# Designing a minibinder for DNA-binding protein A3K76_04445

A proline sits just where the last helix of the archaeal DNA-binding protein A3K76_04445 gives way to a tail rich in lysine and arginine. That tail and the helical surface beside it form the target site for a 74-residue minibinder made of two helices.

The target sequence is: MPDEDELEVLRQRKLQELQLQAQQETVAREQAKQVDAQKQMLMRQLLTPEARERLANLRMTRPDIVESVENQLIMLVQAGRITQQIDDYTLRQILRKVMPQKREIKIERR

The starting binder sequence is: SELELILGTLLSLTVIMKEYKRDLQERYRELKAQGPSKDVLKEMKETKKKIKDVADIIAEYQQKAADTIAEMNS

A model of the two together, with the target as the first chain:
Amino acid sequence: MPDEDELEVLRQRKLQELQLQAQQETVAREQAKQVDAQKQMLMRQLLTPEARERLANLRMTRPDIVESVENQLIMLVQAGRITQQIDDYTLRQILRKVMPQKREIKIERR
Amino acid sequence: SELELILGTLLSLTVIMKEYKRDLQERYRELKAQGPSKDVLKEMKETKKKIKDVADIIAEYQQKAADTIAEMNS
Repeated sequence: MPDEDELEVLRQRKLQELQLQAQQETVAREQAKQVDAQKQMLMRQLLTPEARERLANLRMTRPDIVESVENQLIMLVQAGRITQQIDDYTLRQILRKVMPQKREIKIERR
Repeated sequence: SELELILGTLLSLTVIMKEYKRDLQERYRELKAQGPSKDVLKEMKETKKKIKDVADIIAEYQQKAADTIAEMNS
């Protein structure tokens, strides 16, 4: 059974562990915010305002599709395979081809 | 370059959906191991429906990717 000094050391150690865990969670959250901000800045360069608004609206229901499109767009621009800004019409045609025809939005239907 | 974006997006979505399907299948096995109860059987039925729906979406993405590749080669 630990004496009074051993209990104090254990308490101090647990407090230190909890503080470290909280700090690690804060750092991870800040890193994720920085990555998102960089991506949004790139999207302003790669998409017209109307195209960005379309992705923002789609993100509310299909964040998986939006994330995939944004990441692939960045990869292609960095590889030099895309040199022009993508307008809303072009984005709509791309989305039409990647959206499944059997949509699972029936749960939202009235 | 539009076709390249479409193909890359479809392949990425396929990977994401295959991972989600594996997670659902693992959940289904966990539920089955718990033995039958009203709540377990209900969740098993819901999970099995999700697995089928995800499998259908994967098949759609794979077909769209094949069509896109054919268009790129034409």

All the structures here are computed models, so every effect on binding is a prediction and not a measurement. Mutations always belong to the binder, and each variant is built on the best design so far and compared with it.

1. What does D53S do in the binder's second helix, where D53 has no lasting contact with the target? Predicted binding is sharply reduced, and the variant cannot be placed reliably on the target. No lost contact explains this. Serine is a poor helix former, so the cost may lie within the binder itself.

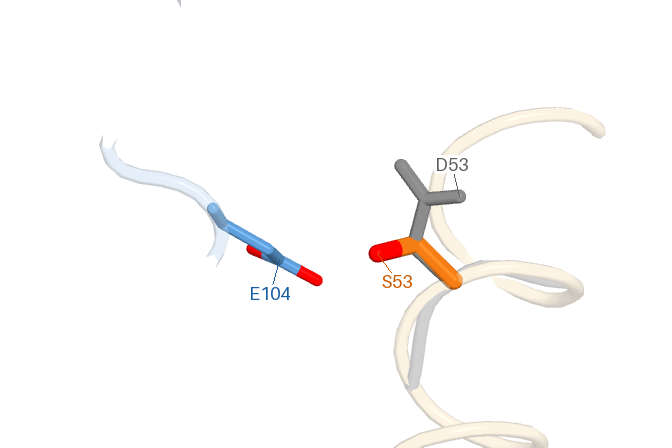
D53S overlaid on the earlier pose near target E104, with the old side chain in gray, the new one in orange and the target in blue. These views use one predicted model apiece and draw its polar contacts as dashes; the text counts only contacts that most of the models share.

2. Binder G8, in the first helix, only grazes target Q72, so what happens when G8S gives it a small side chain? The variant scores far below the starting design and has no dependable bound model. One possibility is that the hydroxyl is partly buried without a hydrogen-bonding partner.

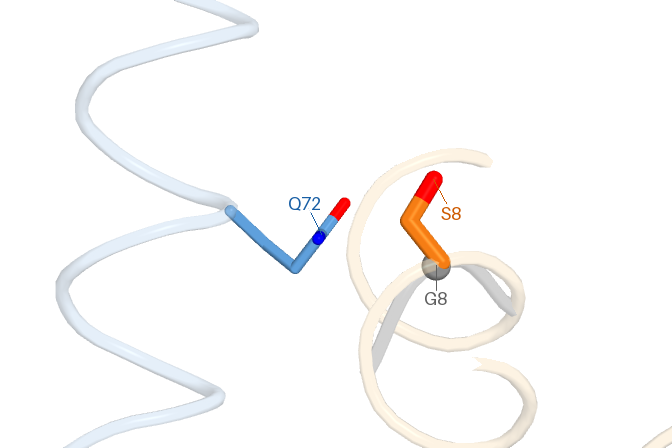
G8S overlaid on the earlier pose, beside target Q72.

3. How does G8H fare, putting a ring in place of the same glycine next to target Q72? Predicted binding is again greatly reduced, and the binder's placement is uncertain. Serine and histidine differ widely in size but are both polar, which suggests that polarity is unwelcome here.

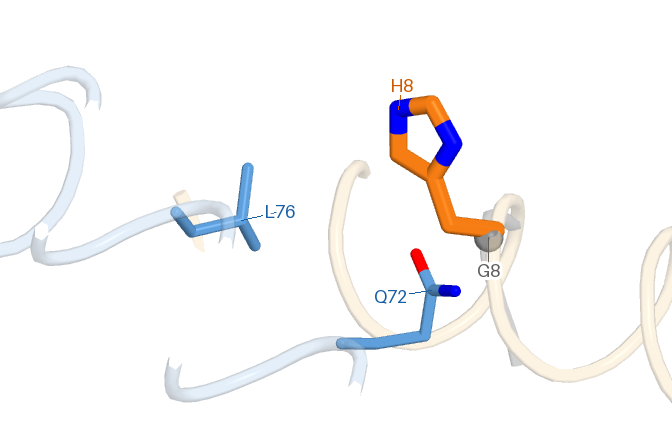
G8H superimposed on the earlier pose, with target Q72 and L76.

4. What comes of E60V, given that binder E60 lies against target P100 and Q101 and hydrogen-bonds to the latter's backbone? It scores far below the starting design, with no convincing complex. Valine's side chain cannot make that hydrogen bond, and its branching suits helices less well, so it probably removes an anchor at the base of the tail.

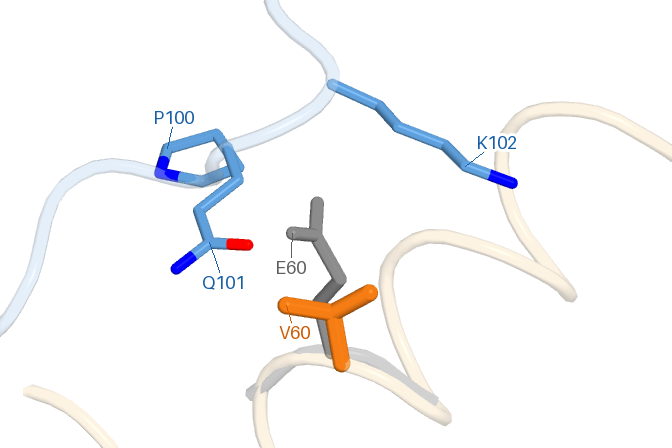
E60V overlaid on the earlier pose, with target P100, Q101 and K102.

5. What if I6L and K64H are made together? Binder I6 rests on target I94 and K97, while binder K64 brushes target R96, K97 and M99 through Q101. The pair reduces predicted binding severely and leaves no trustworthy arrangement to inspect. Leucine's different branching might fit poorly, or histidine might lack lysine's reach, but the effects cannot be separated.

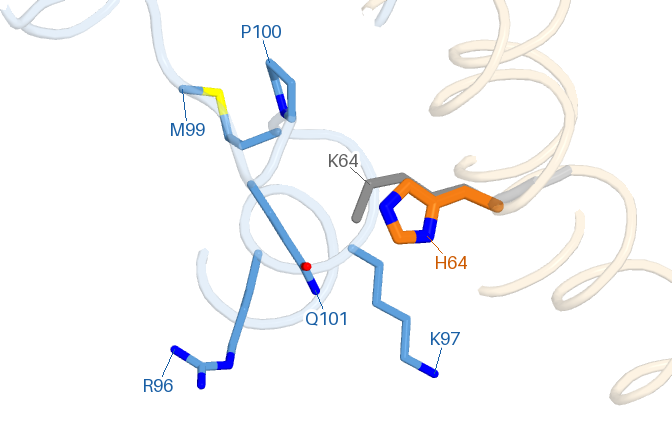
K64H superimposed on the earlier pose, with target R96, K97, M99, P100 and Q101.

6. How does the binder respond to L13V with Y61Q? Its L13 sits against target I65 and S68, and its Y61 touches target P100 while hydrogen-bonding to target R62. This variant falls far below the starting design, and its position on the target is unresolved. Both mutations shrink an interface side chain, so lost packing is plausible, though either could be responsible.

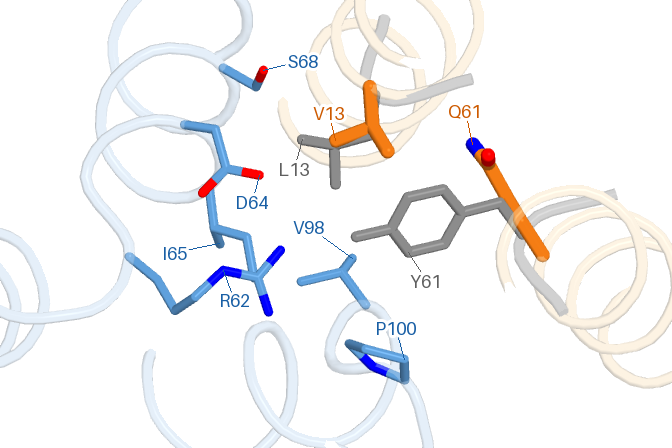
L13V and Y61Q overlaid on the earlier pose, with target R62, D64, I65, S68, V98 and P100.

7. Does T68V matter, when binder T68 makes no consistent contact with the target? Predicted binding is essentially unchanged, and the mutation is not kept. The valine stays clear of the target too, which probably explains the indifference. Elsewhere, binder K49 comes near the like charge of target R103, with no evident net cost.

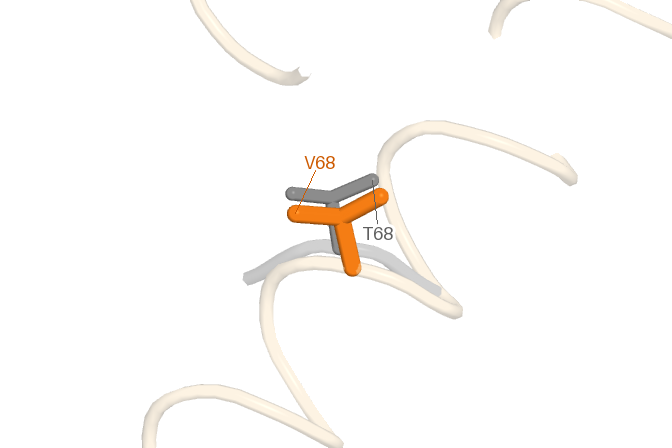
T68V, with no target residue close enough to be drawn.

8. Binder T9 nestles among target S68, V69 and V98, so what follows from T9H? Predicted binding is heavily reduced, and no reliable complex emerges. A histidine ring is probably too bulky for the space that threonine occupies. The starting sequence remains the best design so far.

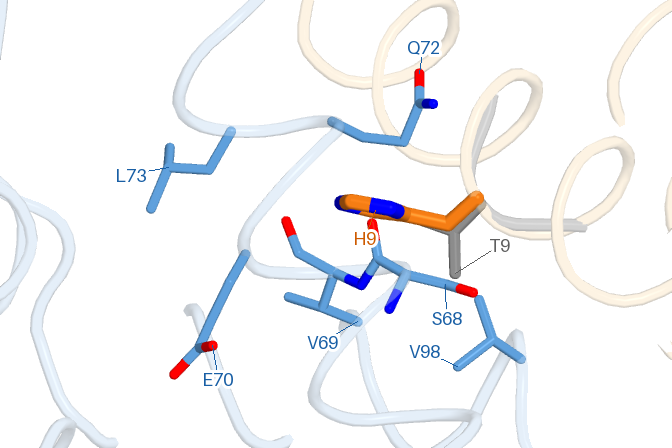
T9H overlaid on the earlier pose, among target S68, V69, E70, Q72, L73 and V98.

9. What happens with D23E and I57V, at two binder positions that have no regular contact with the target? Predicted binding is improved, and both mutations are carried forward. Binder E23 forms a salt bridge with target R109, and binder V57 meets target I105. Binder Y20 also settles against that isoleucine, and binder D53 against target R103, although binder K49 approaches the same arginine's positive charge. A longer acid and a smaller hydrophobic side chain may let the tail lie closer along the binder, but neither mutation can be credited alone.

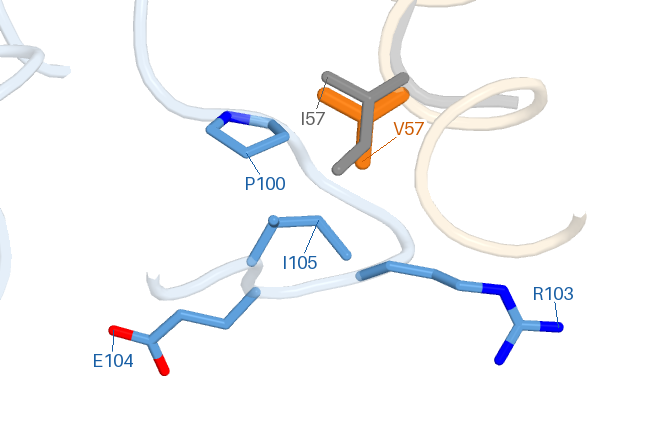
I57V, with target P100, R103, E104 and I105.

10. What does I6Q do at the binder isoleucine that leans on target I94 and K97? The variant scores far below the best design so far and lacks a credible bound structure. Glutamine puts a polar amide where isoleucine offered only hydrocarbon, a likely mismatch for the target's isoleucine and the greasy stem of its lysine.

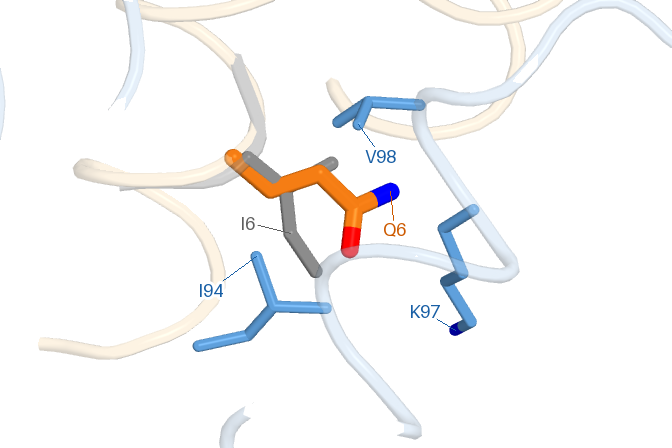
I6Q superimposed on the earlier pose, with target I94, K97 and V98.

11. One helical turn along, binder L10 touches target V98, so how does L10E turn out? Predicted binding is drastically reduced, with no clear placement of the binder. Pressing a carboxylate against valine would strip away its water without supplying a polar partner, and that is the probable cost.

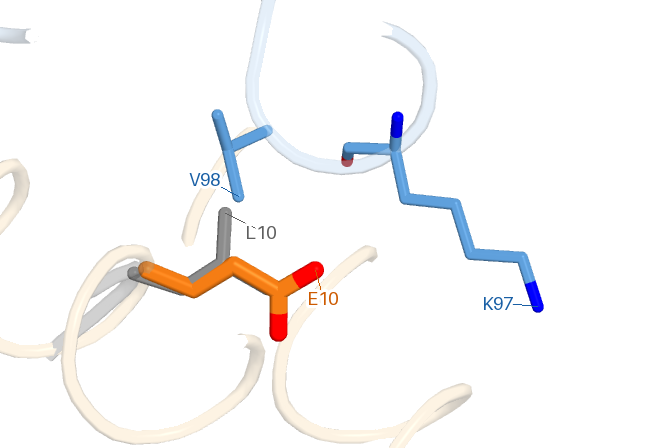
L10E overlaid on the earlier pose, beside target K97 and V98.

12. What is the effect of E2I, now that binder E2 lies against target T90 and I94? The variant scores above the best design so far and takes its place. Isoleucine touches the same target residues, and binder L5 gains a contact with target I82. A nonpolar side chain presumably suits this largely hydrophobic patch better than a charged one does.

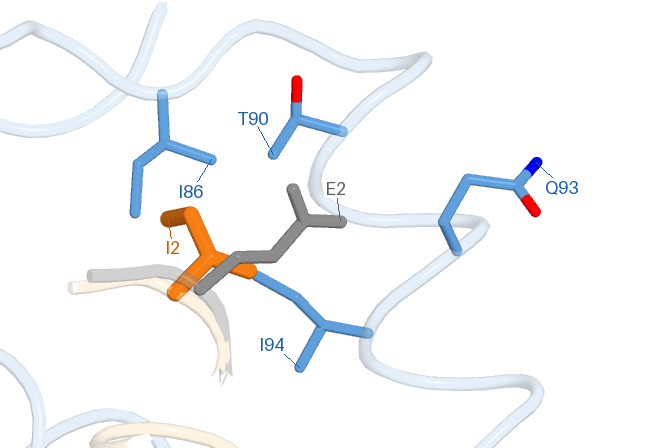
E2I, with target I86, T90, Q93 and I94.

13. How does G8V behave at the binder glycine that skims target Q72? Predicted binding is about unchanged, so glycine stays. Valine fits against target Q72 and M75, while binder E4 loses contact with target L76, perhaps an even trade. There is evidently room for a side chain, which points to polarity more than bulk as the trouble with serine and histidine, although those were tested in an earlier design.

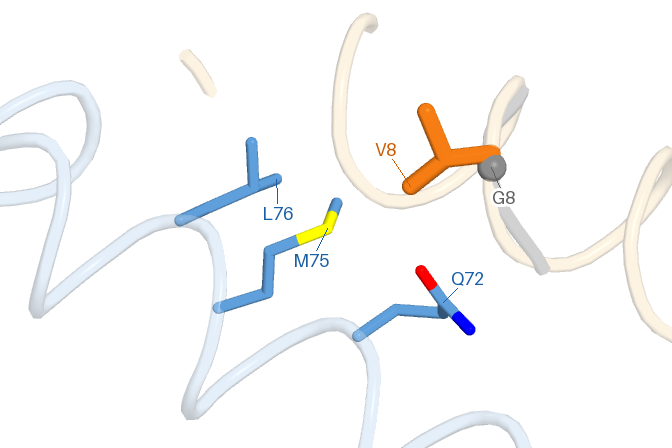
G8V, with target Q72, M75 and L76.

14. What results from combining E4I and E23K? Binder E4 touches target L76 and forms a salt bridge with target R81, while binder E23 pairs with target R109. Predicted binding is reduced, and neither mutation is kept. Isoleucine retains the contact with target L76, but the lysine finds no steady partner and the salt bridges disappear. Also gone are the hydrogen bonds from binder S1 and Y20 to the target backbone at R81 and E108, respectively, and the contact of binder L5 with target I82. Lost charge pairing is a likely cause, with each mutation's share unknown.

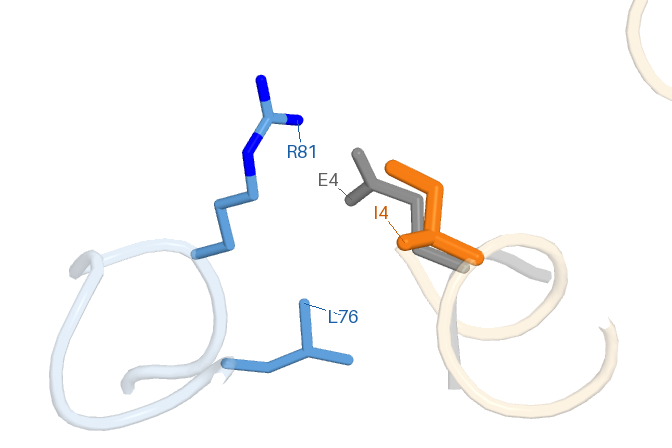
E4I, beside target L76 and R81.

15. Binder V54 rests on target I105 in the tail, so what does trimming it with V54A do? The variant scores about level with the best design so far and is set aside. Alanine hardly reaches target I105. Binder Y20 loses its contact there and its hydrogen bond to the backbone of target E108, while binder D53 picks up a contact with target I105. The tail may be flexible enough to absorb the change.

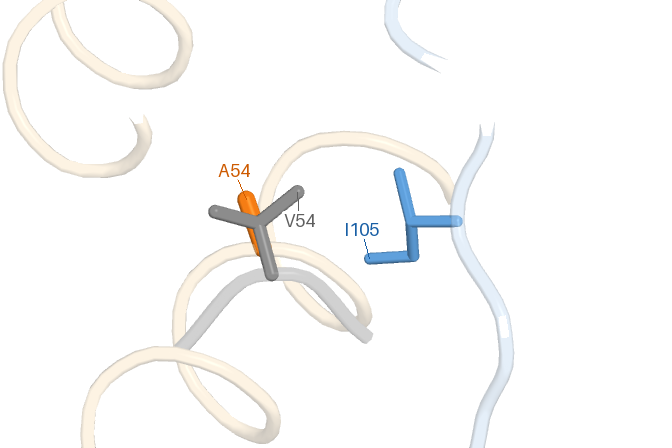
V54A, beside target I105.

16. What about M17T, which shortens a binder methionine lying across target I105 and I107? Predicted binding is improved, making this the best design so far. Threonine only brushes those isoleucines, and binder Y20 loses its contact with target I105 and its hydrogen bond to the backbone of target E108. Binder K64, meanwhile, gains a contact with target V98. These changes do not readily explain the gain, though a shorter side chain might give the tail room to settle.

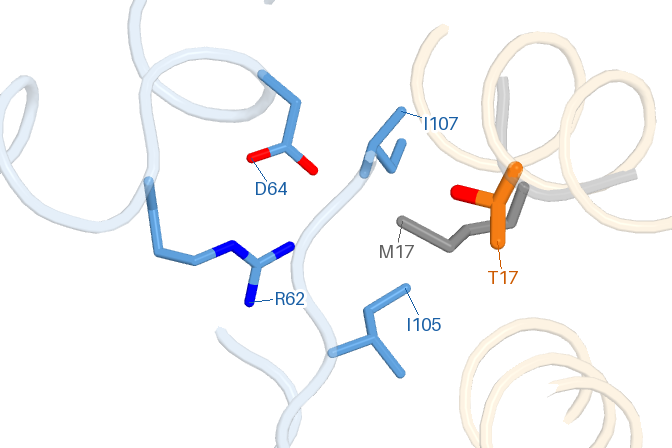
M17T, with target R62, D64, I105 and I107.

17. Binder D53 now forms a salt bridge with target R103, so how does D53A compare? Predicted binding stays much the same, and aspartate is retained. Alanine still sits against the arginine, so the charge pair appears dispensable. The contrast with D53S may reflect alanine's stronger preference for helices, but the surrounding design has also changed since that variant.

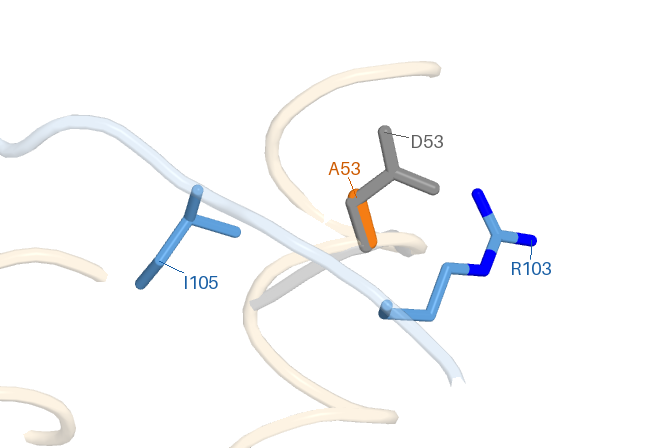
D53A, with target R103 and I105.

18. What do L13W and K50H do together? Binder L13 contacts target D64, I65 and S68, and binder K50 forms a salt bridge with target E108. The variant scores far below the best design so far and is dropped. Tryptophan touches target D64, I65 and I107, while histidine gives up the salt bridge and merely grazes target K106. Binder S12 and Y61 lose their hydrogen bonds to target S68 and R62, and binder V57 leaves target P100. New contacts from binder L5 to target I94 and from binder K64 to the backbone of target K97 do not compensate. The large ring may push its neighbors out of position, but the lost charge pair could matter too.

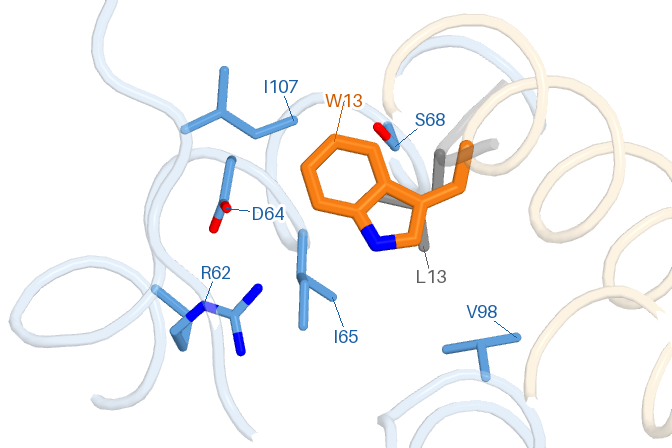
L13W, among target R62, D64, I65, S68, V98 and I107.

The best design overall is variant 16, which carries E2I, M17T, D23E and I57V. It scores far above the starting design, and its interface is predicted with confidence.

Its sequence is: SILELILGTLLSLTVITKEYKRELQERYRELKAQGPSKDVLKEMKETKKKIKDVADVIAEYQQKAADTIAEMNS

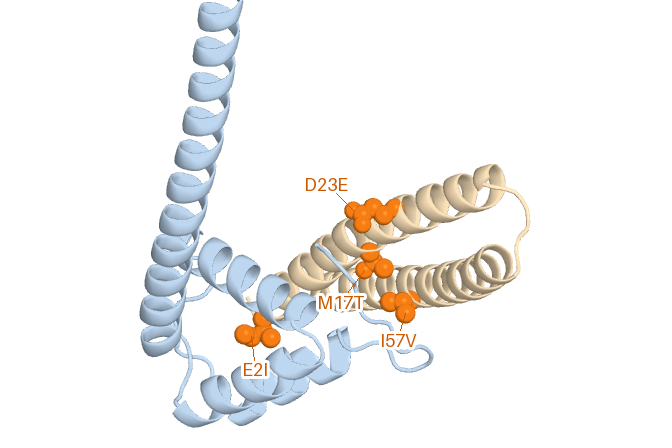
The whole final complex, with the target in pale blue, the binder in pale orange and the side chains that differ from the start as orange spheres.

On the target's helical surface, the predictions favor a mostly nonpolar stripe along the binder's first helix. Binder I2 and I6 cover target I94, binder L5 lies against target L73 and L76, and binder L10 meets target V98. Beside them, the models favor a compact T9 and a medium-sized L13 on the binder, although L13 is only ever changed alongside another residue. Binder position 8 accepts glycine or valine.

Around the target's proline, the favored design keeps binder E60 for its hydrogen bonds to the tail's backbone and binder Y61 for its contacts with target P100 and R62. Farther along, it offers target I105 modest side chains at binder positions 17, 54 and 57. Glutamates at binder positions 4 and 23 pair with target R81 and R109 at the edges of the site. The evidence for binder positions 4, 23, 57 and 61 comes only from paired mutations.

The predictions argue against polar or charged replacements at binder positions 6, 8 and 10, a bulky ring at 9 and possibly 13, serine at 53 and valine at 60. What they favor is snug hydrophobic packing on the target's helices, room and hydrogen bonds for its tail, and acidic partners for its outlying arginines.